The target is the energy transducer TonB from Flavobacteriaceae, possibly just one domain of the protein, and the binder is a nanobody.

Target sequence: MKYKVFLLVCIISFACFSQNPVREAIKNSNLQEIAFQLGLEPSSEQTIETSFTVDTDGTLINLKASSPYPELEMEGLNILKSVGKLQPREVGGELVTQDINLPIVFTVESKQSRLYRLRKVARRKQIEN

Starting nanobody: QVQLVESGGGSVQPGGSLRLSCVVSGYTDDIVVVGWFRQVPGKGLEWVSGITRKSGKIYYADSVKGRFTISQDNAKNTVYLQMNSLKPEDTAMYYCAADKIFIPGDIDLDYWGKGTQVTVSS

Modelled complex:
């Protein structure tokens, strides 16, 4: 009970979504930097088709990711690995496995948005010193 | 600044139809999705449907699949939700919202409208 996390099924309810570990994993990911290094068009829409199984102990197994770009596929897998454990599904008092398909859709940031983001990070480090 | 304004709510009898509109202003290039959400008084917020801005991929919650249709008109910066075969349990405040990331079912979006009331009763 010390690591209760919300399942994808719980994401449908408002209380479950307030602490979505999948969304936090995506926010902390390298998707935008990878898209930049690949030269992907700013403002283009990118989709990584992921799938995984939530095992009876909450561990994510059978991780899969698919994208036209292998670097984005690998980052999709890294995102799934960084989620941690999820709440397993319970049916009739027993914990069961659950297979989940999860598209991750994002837009490649503009060159201006990237520069603003990087400048903001640099200023924050200077203020701390 | 991204702003969203819903309209088209109202009262209708069971089996009726309503069409909601969400006018979006101040789009930034990084916005990928507009979605519809609803909240029954005293209950949590529920994701209803979403449409990706550029590719137009469409997703529905199981509870509305086959009855609701999401669409968009990018020339008017407007997203629509056609709601058919309405039931009393569809009574809720309906919101549109937008974000830089789309995960079906996610409710943690950055930009929200103020909502439009839909009431389905005899």
């Amino acid at each position: 009970m010390k690591y209760k996390v919300f399942l994808l099924v719980c994401i449908i309810s408002f209380a479950c979504f307030s602490q979505n570990p999948v969304r936090e994993a995506i926010k902390n990911s390298n998707l935008q930097e990878i898209a930049f290094q690949l030269g992907l068009e700013p403002s283009s829409e990118q989709t990584i088709e992921t799938s995984f199984t939530v095992d009876t102990d909450g561990t994510l197994i059978n991780l899969k990711a698919s994208s036209p770009y292998p670097e984005l596929e690998m980052e999709g897998l890294n995102i799934l690995k960084s989620v941690g454990k999820l709440q397993p599904r319970e049916v009739g008092g027993e914990l069961v496995t659950q297979d989940i398909n999860l598209p991750i859709v994002f837009t490649v940031e503009s060159k201006q948005s990237r520069l603003y983001r990087l400048r903001k990070v640099a200023r924050r480090k200077q203020i701390e010193n | 600044q991204v702003q969203l304004v819903e309209s088209g709510g109202g009262s209708v009898q069971p089996g009726g139809s309503l069409r909601l509109s969400c006018v979006v202003s101040g789009y930034t290039d990084d916005i990928v999705v507009v979605g519809w959400f609803r909240q029954v008084p005293g209950k949590g917020l529920e994701w209803v449907s979403g449409i990706t801005r550029k590719s137009g991929k469409i997703y529905y919650a199981d509870s509305v699949k086959g009855r609701f249709t999401i669409s968009q008109d990018n020339a008017k910066n407007t997203v629509y939700l056609q709601m058919n075969s309405l039931k009393p349990e569809d009574t809720a405040m309906y919101y549109c919202a937008a974000d830089k990331i789309f995960i079906p079912g996610d409710i943690d979006l950055d930009y929200w409208g103020k909502g439009t009331q839909v009431t389905v009763s005899s």

The site on the target spans a loop (S18 to N20), a helical patch (V22, R23, I26) and strand residues (S43 to E45, T47, and L102 to T107). Residues are numbered sequentially along each chain, with no antibody numbering scheme. Every structure and change in binding described here is computed, not measured. Each design is built from and compared with the reference, meaning the best design so far, which is initially the starting nanobody.

## Design 1: I107F+D108W

I107F+D108W comes out behind in the prediction. In the reference, the binder's I107 rests against target F17, while its D108 lies along target R23, forming a salt bridge and a backbone hydrogen bond. The edited nanobody cannot be placed reliably, so its contacts are unknown. Trading an acid beside an arginine for a bulky ring is a plausible cost, though either CDR3 edit could be responsible.

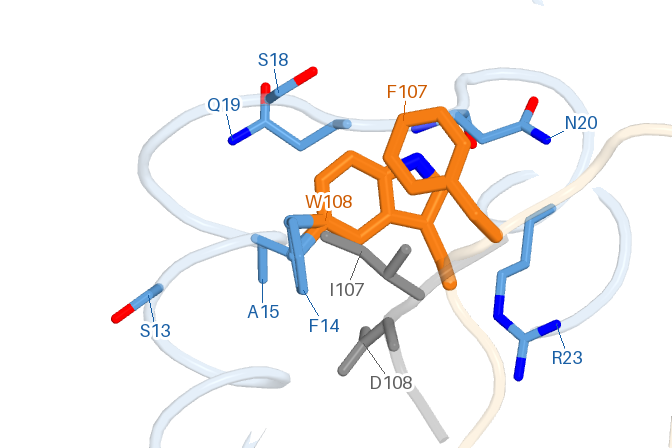
D108W and I107F near target F14, N20 and R23, with old side chains gray, new ones orange and target residues blue. Only one of the repeated predictions is pictured each time, with dashes for its possible hydrogen bonds; the description keeps to bonds found in a majority of the models.

## Design 2: S55K+I101W

With S55K+I101W, the design comes out about level in the prediction. In CDR2, S55 hydrogen bonds to target E45; lysine instead lies against E45 and bonds through the backbone. In CDR3, tryptophan keeps I101's contact with target I26 and also reaches target L31 and F106. The binder shifts and gains other contacts, including a salt bridge from its D110 to target R23. The extra contacts bring no net benefit, and the reference stays.

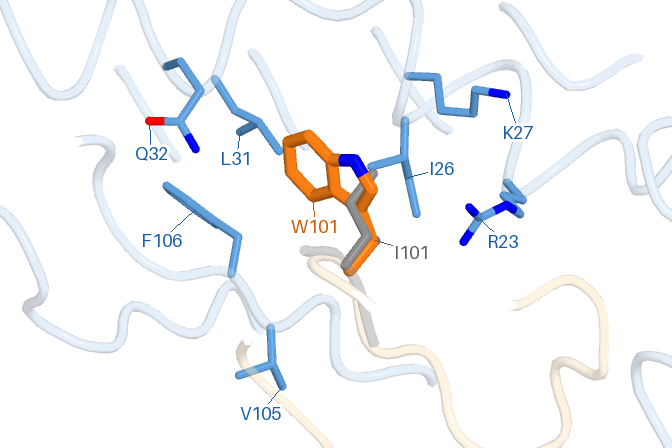
I101W with target R23, I26, L31 and F106.

## Design 3: I101E+G105Y

The prediction puts I101E+G105Y far behind, with no dependable binding arrangement. The binder's I101 had been covering target I26, whereas its G105 had no consistent partner. A charged glutamate is a poor match for a hydrophobic side chain, which makes I101E the likelier cause, although the pair does not separate the two.

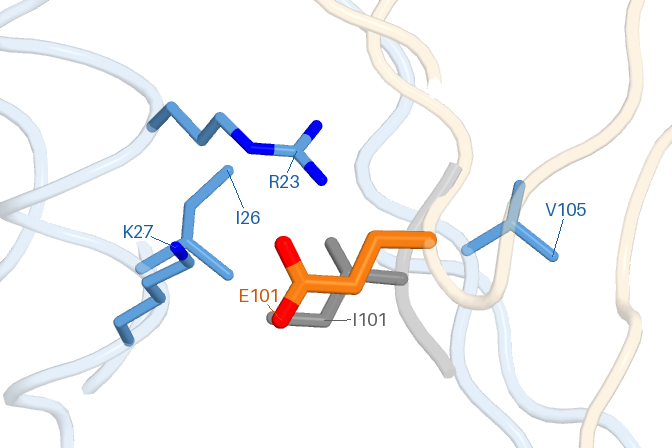
I101E with target R23, I26, K27 and V105.

## Design 4: Y59I+F102Y

Y59I+F102Y comes out behind in the prediction. Both binder positions face the same target strand: Y59 in CDR2 sits against P103, and F102 in CDR3 lies on V105 and pairs with it backbone to backbone. The new placement is too uncertain to read. Losing the ring at 59 or adding a hydroxyl at 102 might disturb that fit.

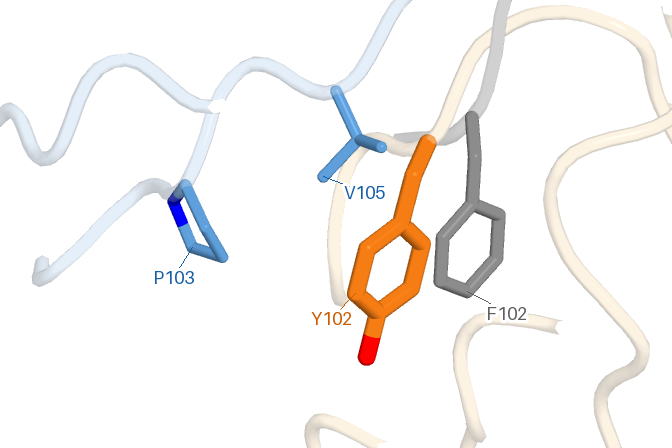
F102Y with target P103 and V105.

## Design 5: I107V+D110Q

I107V+D110Q comes out far ahead in the prediction and becomes the reference. The binder's I107 had leaned on target F17, and the smaller valine only grazes target L8 and F17. Binder position 110 has no stable contact before or after.

What grows is the interface elsewhere. As the nanobody resettles, its I101 gains a backbone hydrogen bond to target R23 and its I103 reaches target V22. The edits may let CDR3 sit better against the helix, but neither can be credited alone.

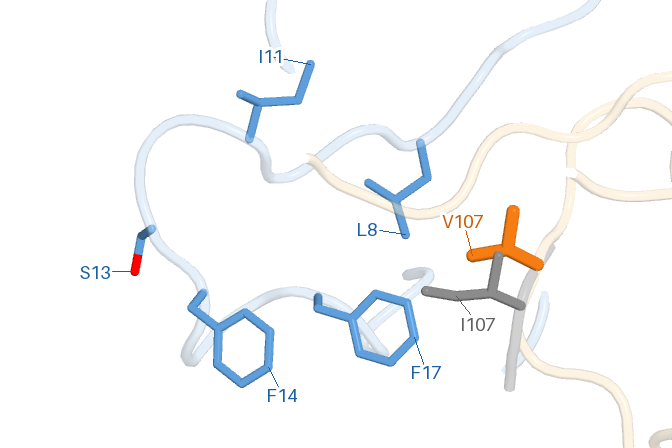
I107V with target L8, F14 and F17.

## Design 6: I103W+G105V

This design, I103W+G105V, comes out far behind in the prediction. The binder's I103 had nestled among target V22, R23, I26 and L102. Tryptophan keeps V22 and L102 and finds target F52, but gives up R23 and I26. Valine at binder position 105 loses glycine's faint touch on target L7.

The binder also moves, losing I101's backbone bond to target R23 and V32's contact with target E45. The large ring may be pushing CDR3 off the helix, though G105V could contribute.

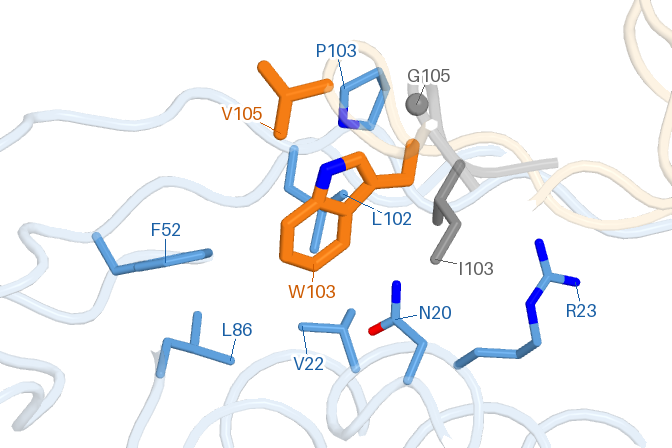
I103W and G105V with target V22, R23, F52 and L102.

## Design 7: D30N+I103L+P104L

Together, D30N+I103L+P104L fall far behind in the prediction. In CDR1, D30's backbone hydrogen bond to target T107 fades to a glancing contact. In CDR3, leucine at 104 only skims target N101 to P103, where proline had sat firmly on P103. Leucine at 103 keeps the isoleucine's partners and adds target I104, yet the binder shifts and its I101 loses the backbone bond to target R23. Removing proline's rigidity could be part of the problem.

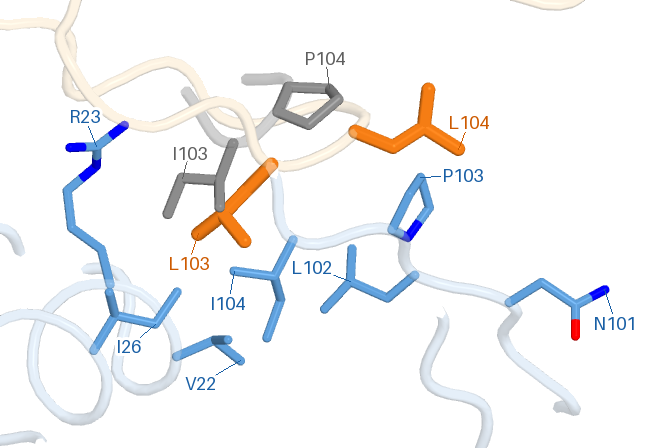
I103L and P104L with target V22, R23, I26 and L102 to I104.

## Design 8: D30N+I103L

D30N+I103L also comes out far behind in the prediction, so P104L is not needed for the previous loss. The binder's L103 again adds target I104 to its contacts, while the backbone bonds from binder position 30 to target T107 and from binder I101 to target R23 again disappear. Leucine branches differently from isoleucine and may seat the loop differently, but D30N remains an equally open explanation.

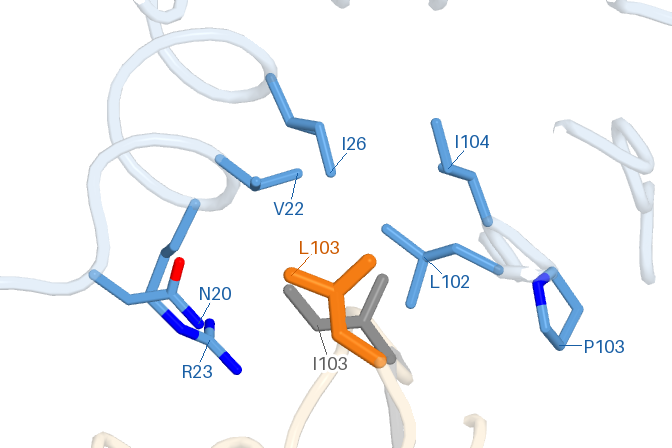
I103L with target V22, R23, I26, L102 and I104.

## Design 9: K100R+P104G+D106Y

K100R+P104G+D106Y lands far behind in the prediction. The binder's D106 had a hydrogen bond to target N20 and a salt bridge with target R23; tyrosine abandons both for target L86 and I100. Glycine at binder position 104 loosens the contact with target P103, and arginine at 100 is as marginal as the lysine was.

In the altered arrangement, binder Y59 bonds to target E49 and binder F102 meets target P103, but I101's backbone bond to target R23 goes. The new contacts apparently cannot replace the polar anchoring.

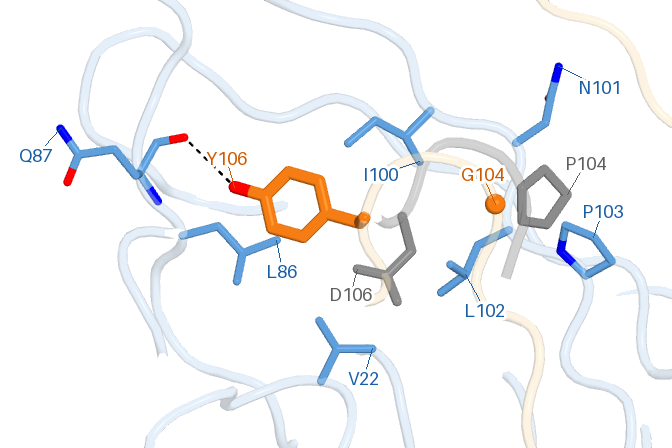
D106Y and P104G with target L86, I100 and P103, the old binder laid onto the new pose.

## Design 10: T52S+I101L

T52S+I101L comes out ahead in the prediction, and both edits pass into the reference. In CDR2, T52 had simply rested against target E45, whereas serine hydrogen bonds to it. In CDR3, leucine keeps the contact with target I26 and the backbone bond to target R23, and now also lies along R23. An arginine's aliphatic stem makes a reasonable partner for a hydrophobic side chain.

The binder adjusts, and its K100 pairs backbones with target T107. Any of these gains could account for the result.

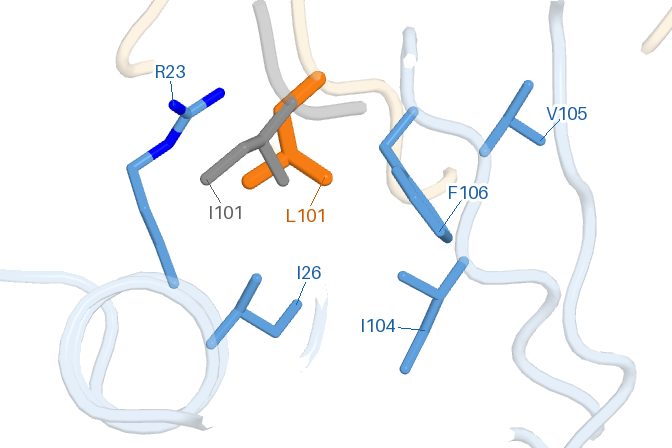
I101L with target R23, I26 and I104 to F106.

## Design 11: P104Y+D108A

With P104Y+D108A, the design comes out far behind in the prediction and has no trustworthy placement. The binder's P104 had been sitting against target P103, and its D108 against target R23. Tyrosine removes a backbone constraint and adds bulk, while alanine removes an acid near the arginine. Either could unsettle CDR3.

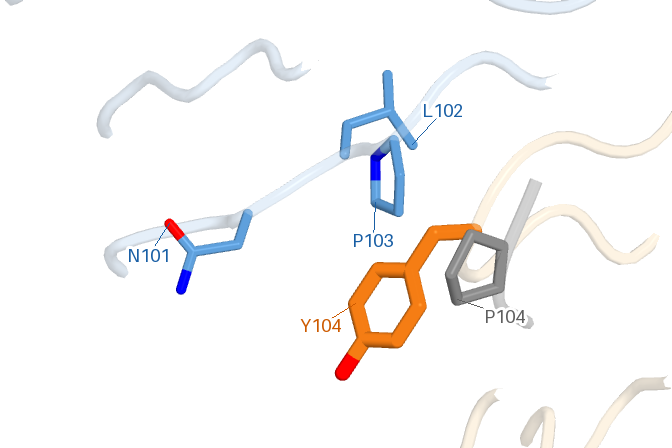
P104Y with target N101, L102 and P103.

## Design 12: S52T+K100D+G105Y

The prediction places S52T+K100D+G105Y ahead, making it the reference. The restored binder T52 keeps the hydrogen bond to target E45 and adds contact with target V105. Aspartate at binder position 100 loses the backbone pairing with target T107, and binder position 105 has no regular partner as glycine or tyrosine. Nearby, binder I103 trades target L102 for I104, and binder P104 picks up L102.

These contacts do not clearly explain the gain. G105Y is tolerated here, which adds to the suspicion of I101E in design 3, although the background differs.

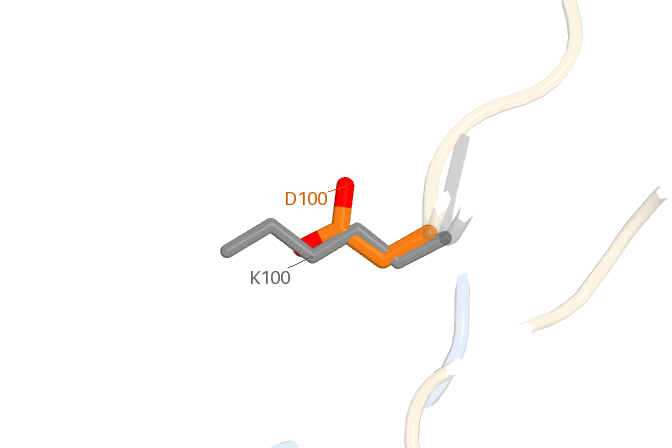
K100D, with no target residue close enough to be drawn.

## Design 13: K54M+L101A

K54M+L101A comes out far behind in the prediction, and the complex is too uncertain to interpret. In the reference, the binder's K54 hydrogen bonds to the backbone of target S43 and, through its own backbone, to target E45. The binder's L101 covers target R23 and I26. Methionine lacks lysine's amine and alanine lacks leucine's reach, so both edits could remove something useful.

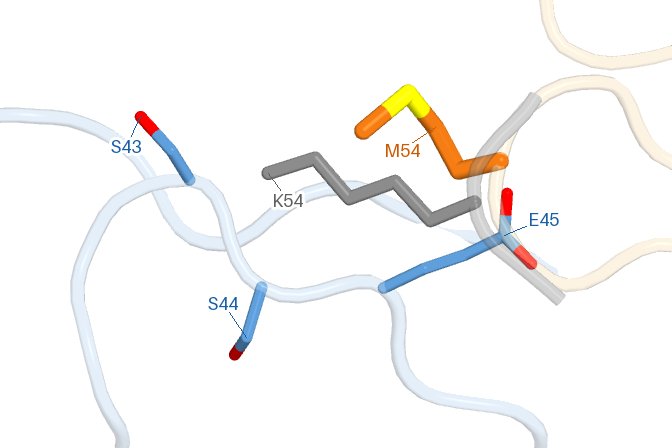
K54M with target S43, S44 and E45.

## Design 14: V32F+I103L

V32F+I103L ends up far behind in the prediction, with no credible docked position. The binder's V32, in CDR1, had fitted against target E45, V105 and F106, where phenylalanine may be too large. Its I103 had contacted target V22, R23, I26 and I104. I103L has now accompanied large losses with different partners, which is suggestive without isolating it.

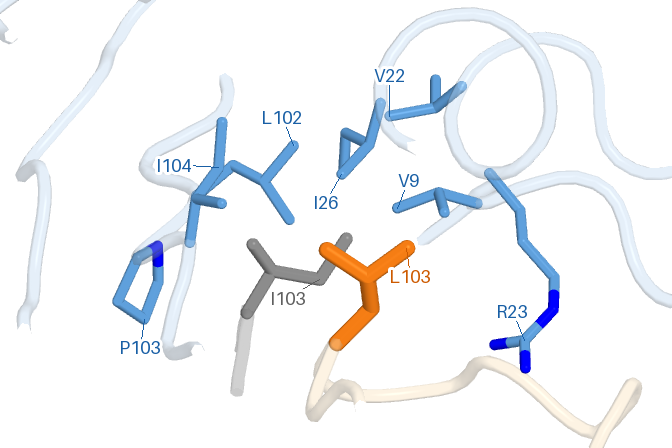
I103L with target V22, R23, I26 and I104.

## Design 15: L101I+D106S

The pair L101I+D106S comes out far behind in the prediction. Isoleucine at binder position 101 keeps target I26 but lets go of R23. Serine at 106 hardly reaches target N20 and cannot form aspartate's salt bridge with R23.

The binder shifts, and its D100 takes up a bridge to target R23, but its D30, V32 and F102 lose their links to target T107, E45 and the V105 backbone, respectively. Since earlier references carried I101, D106S is the stronger suspect.

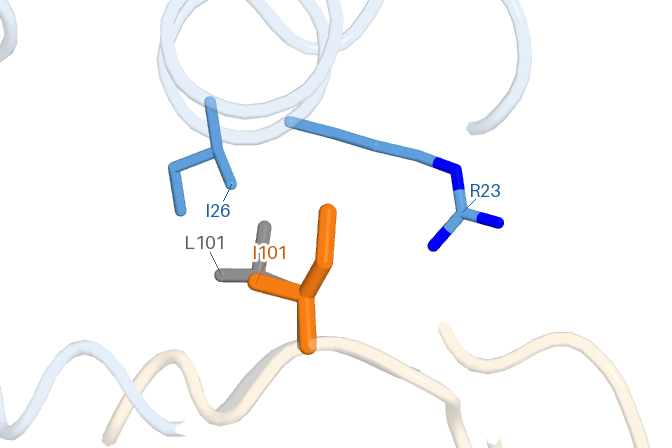
L101I with target R23 and I26, the old binder laid onto the new pose.

## Design 16: D29E+K54N+D99S

D29E+K54N+D99S trails far behind in the prediction. Binder position 29 only brushes target S43 and T107 with either acid. Asparagine at 54 keeps the backbone bond to target E45 but loses the bond to target S43, perhaps because it is shorter than lysine. Serine at 99 gives up the salt bridge with target R23.

After the binder moves, its D108 bridges to that arginine, while its L101 slips off it. An acid elsewhere does not appear to make up for these losses.

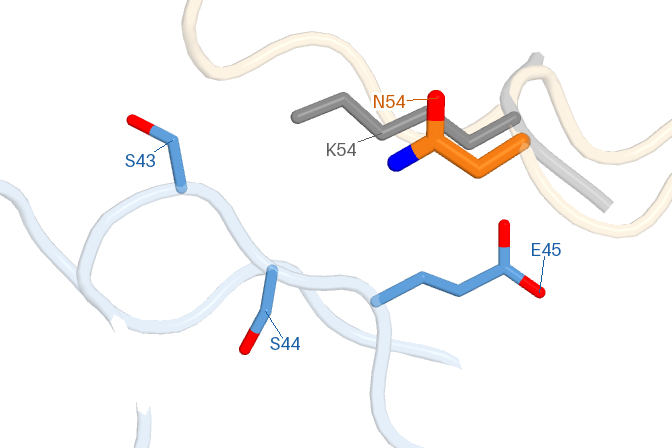
K54N with target S43, S44 and E45.

## Design 17: I31Q+D100L+D106H

I31Q+D100L+D106H comes out far behind in the prediction. Binder positions 31 and 100 had only light contact with the target strand and now have even less. Histidine at 106 lies against target N20, without aspartate's hydrogen bond to it or salt bridge with R23.

The repositioned binder gains contacts, including a bridge from its D108 to target R23, but its D30, V32 and I103 lose target T107, F106 and I104, respectively. As in designs 9 and 15, losing D106 plausibly matters, though other edits accompany it each time.

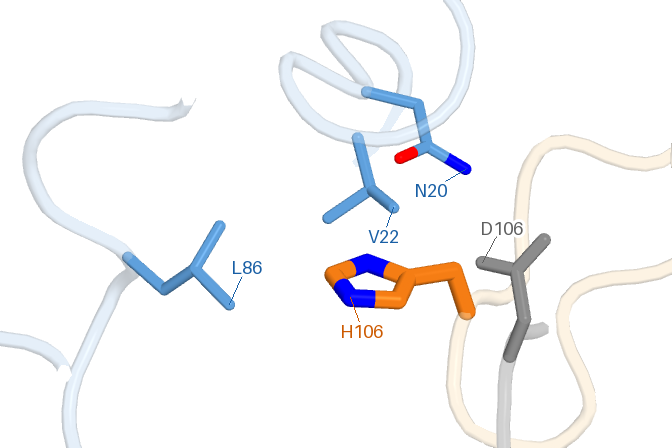
D106H with target N20, V22 and L86, the old binder laid onto the new pose.

## What the target wants

The best design overall is design 12, which comes out far ahead of the starting nanobody in the prediction and has a confidently modelled interface. Its net edits, all in CDR3, are K100D+I101L+G105Y+I107V+D110Q.

Final nanobody: QVQLVESGGGSVQPGGSLRLSCVVSGYTDDIVVVGWFRQVPGKGLEWVSGITRKSGKIYYADSVKGRFTISQDNAKNTVYLQMNSLKPEDTAMYYCAADDLFIPYDVDLQYWGKGTQVTVSS

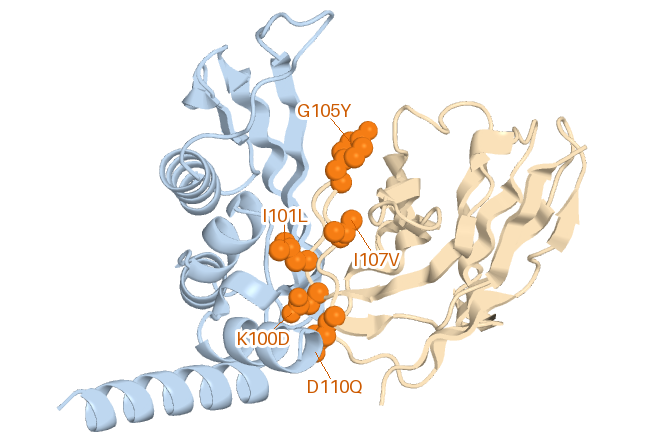
The whole final complex, with the target pale blue, the binder pale orange and side chains that differ from the start as orange spheres.

The predictions favor a binder that meets target R23 with both charge and hydrophobic surface. Binder D99 and D106 supply the salt bridges, D108 lies alongside the arginine, and D106 and D108 also hydrogen bond to target N20. Binder L101 and I103 cover target R23 and I26, with I103 extending to V22 and I104. Position 101 appears to accept several sizeable hydrophobic side chains, while 103 is best left as isoleucine.

Along the target strands, the predictions favor keeping binder F102 paired with V105, binder P104 and Y59 against P103, and binder D30's backbone bond to T107. Around target E45, they favor a compact V32, small hydroxyl side chains at binder positions 52 and 55, and K54 reaching to the backbone of target S43.

Things to avoid are removing the acids at binder positions 99, 106 and 108, putting a charged or tiny residue at 101, adding bulk at 32 or 103, and replacing P104 or K54. These are inferences, since every design combines edits. The more promising room for change lies at the margins, at binder positions 100, 105, 107 and 110, where edits accompany predicted gains while making little direct contact themselves.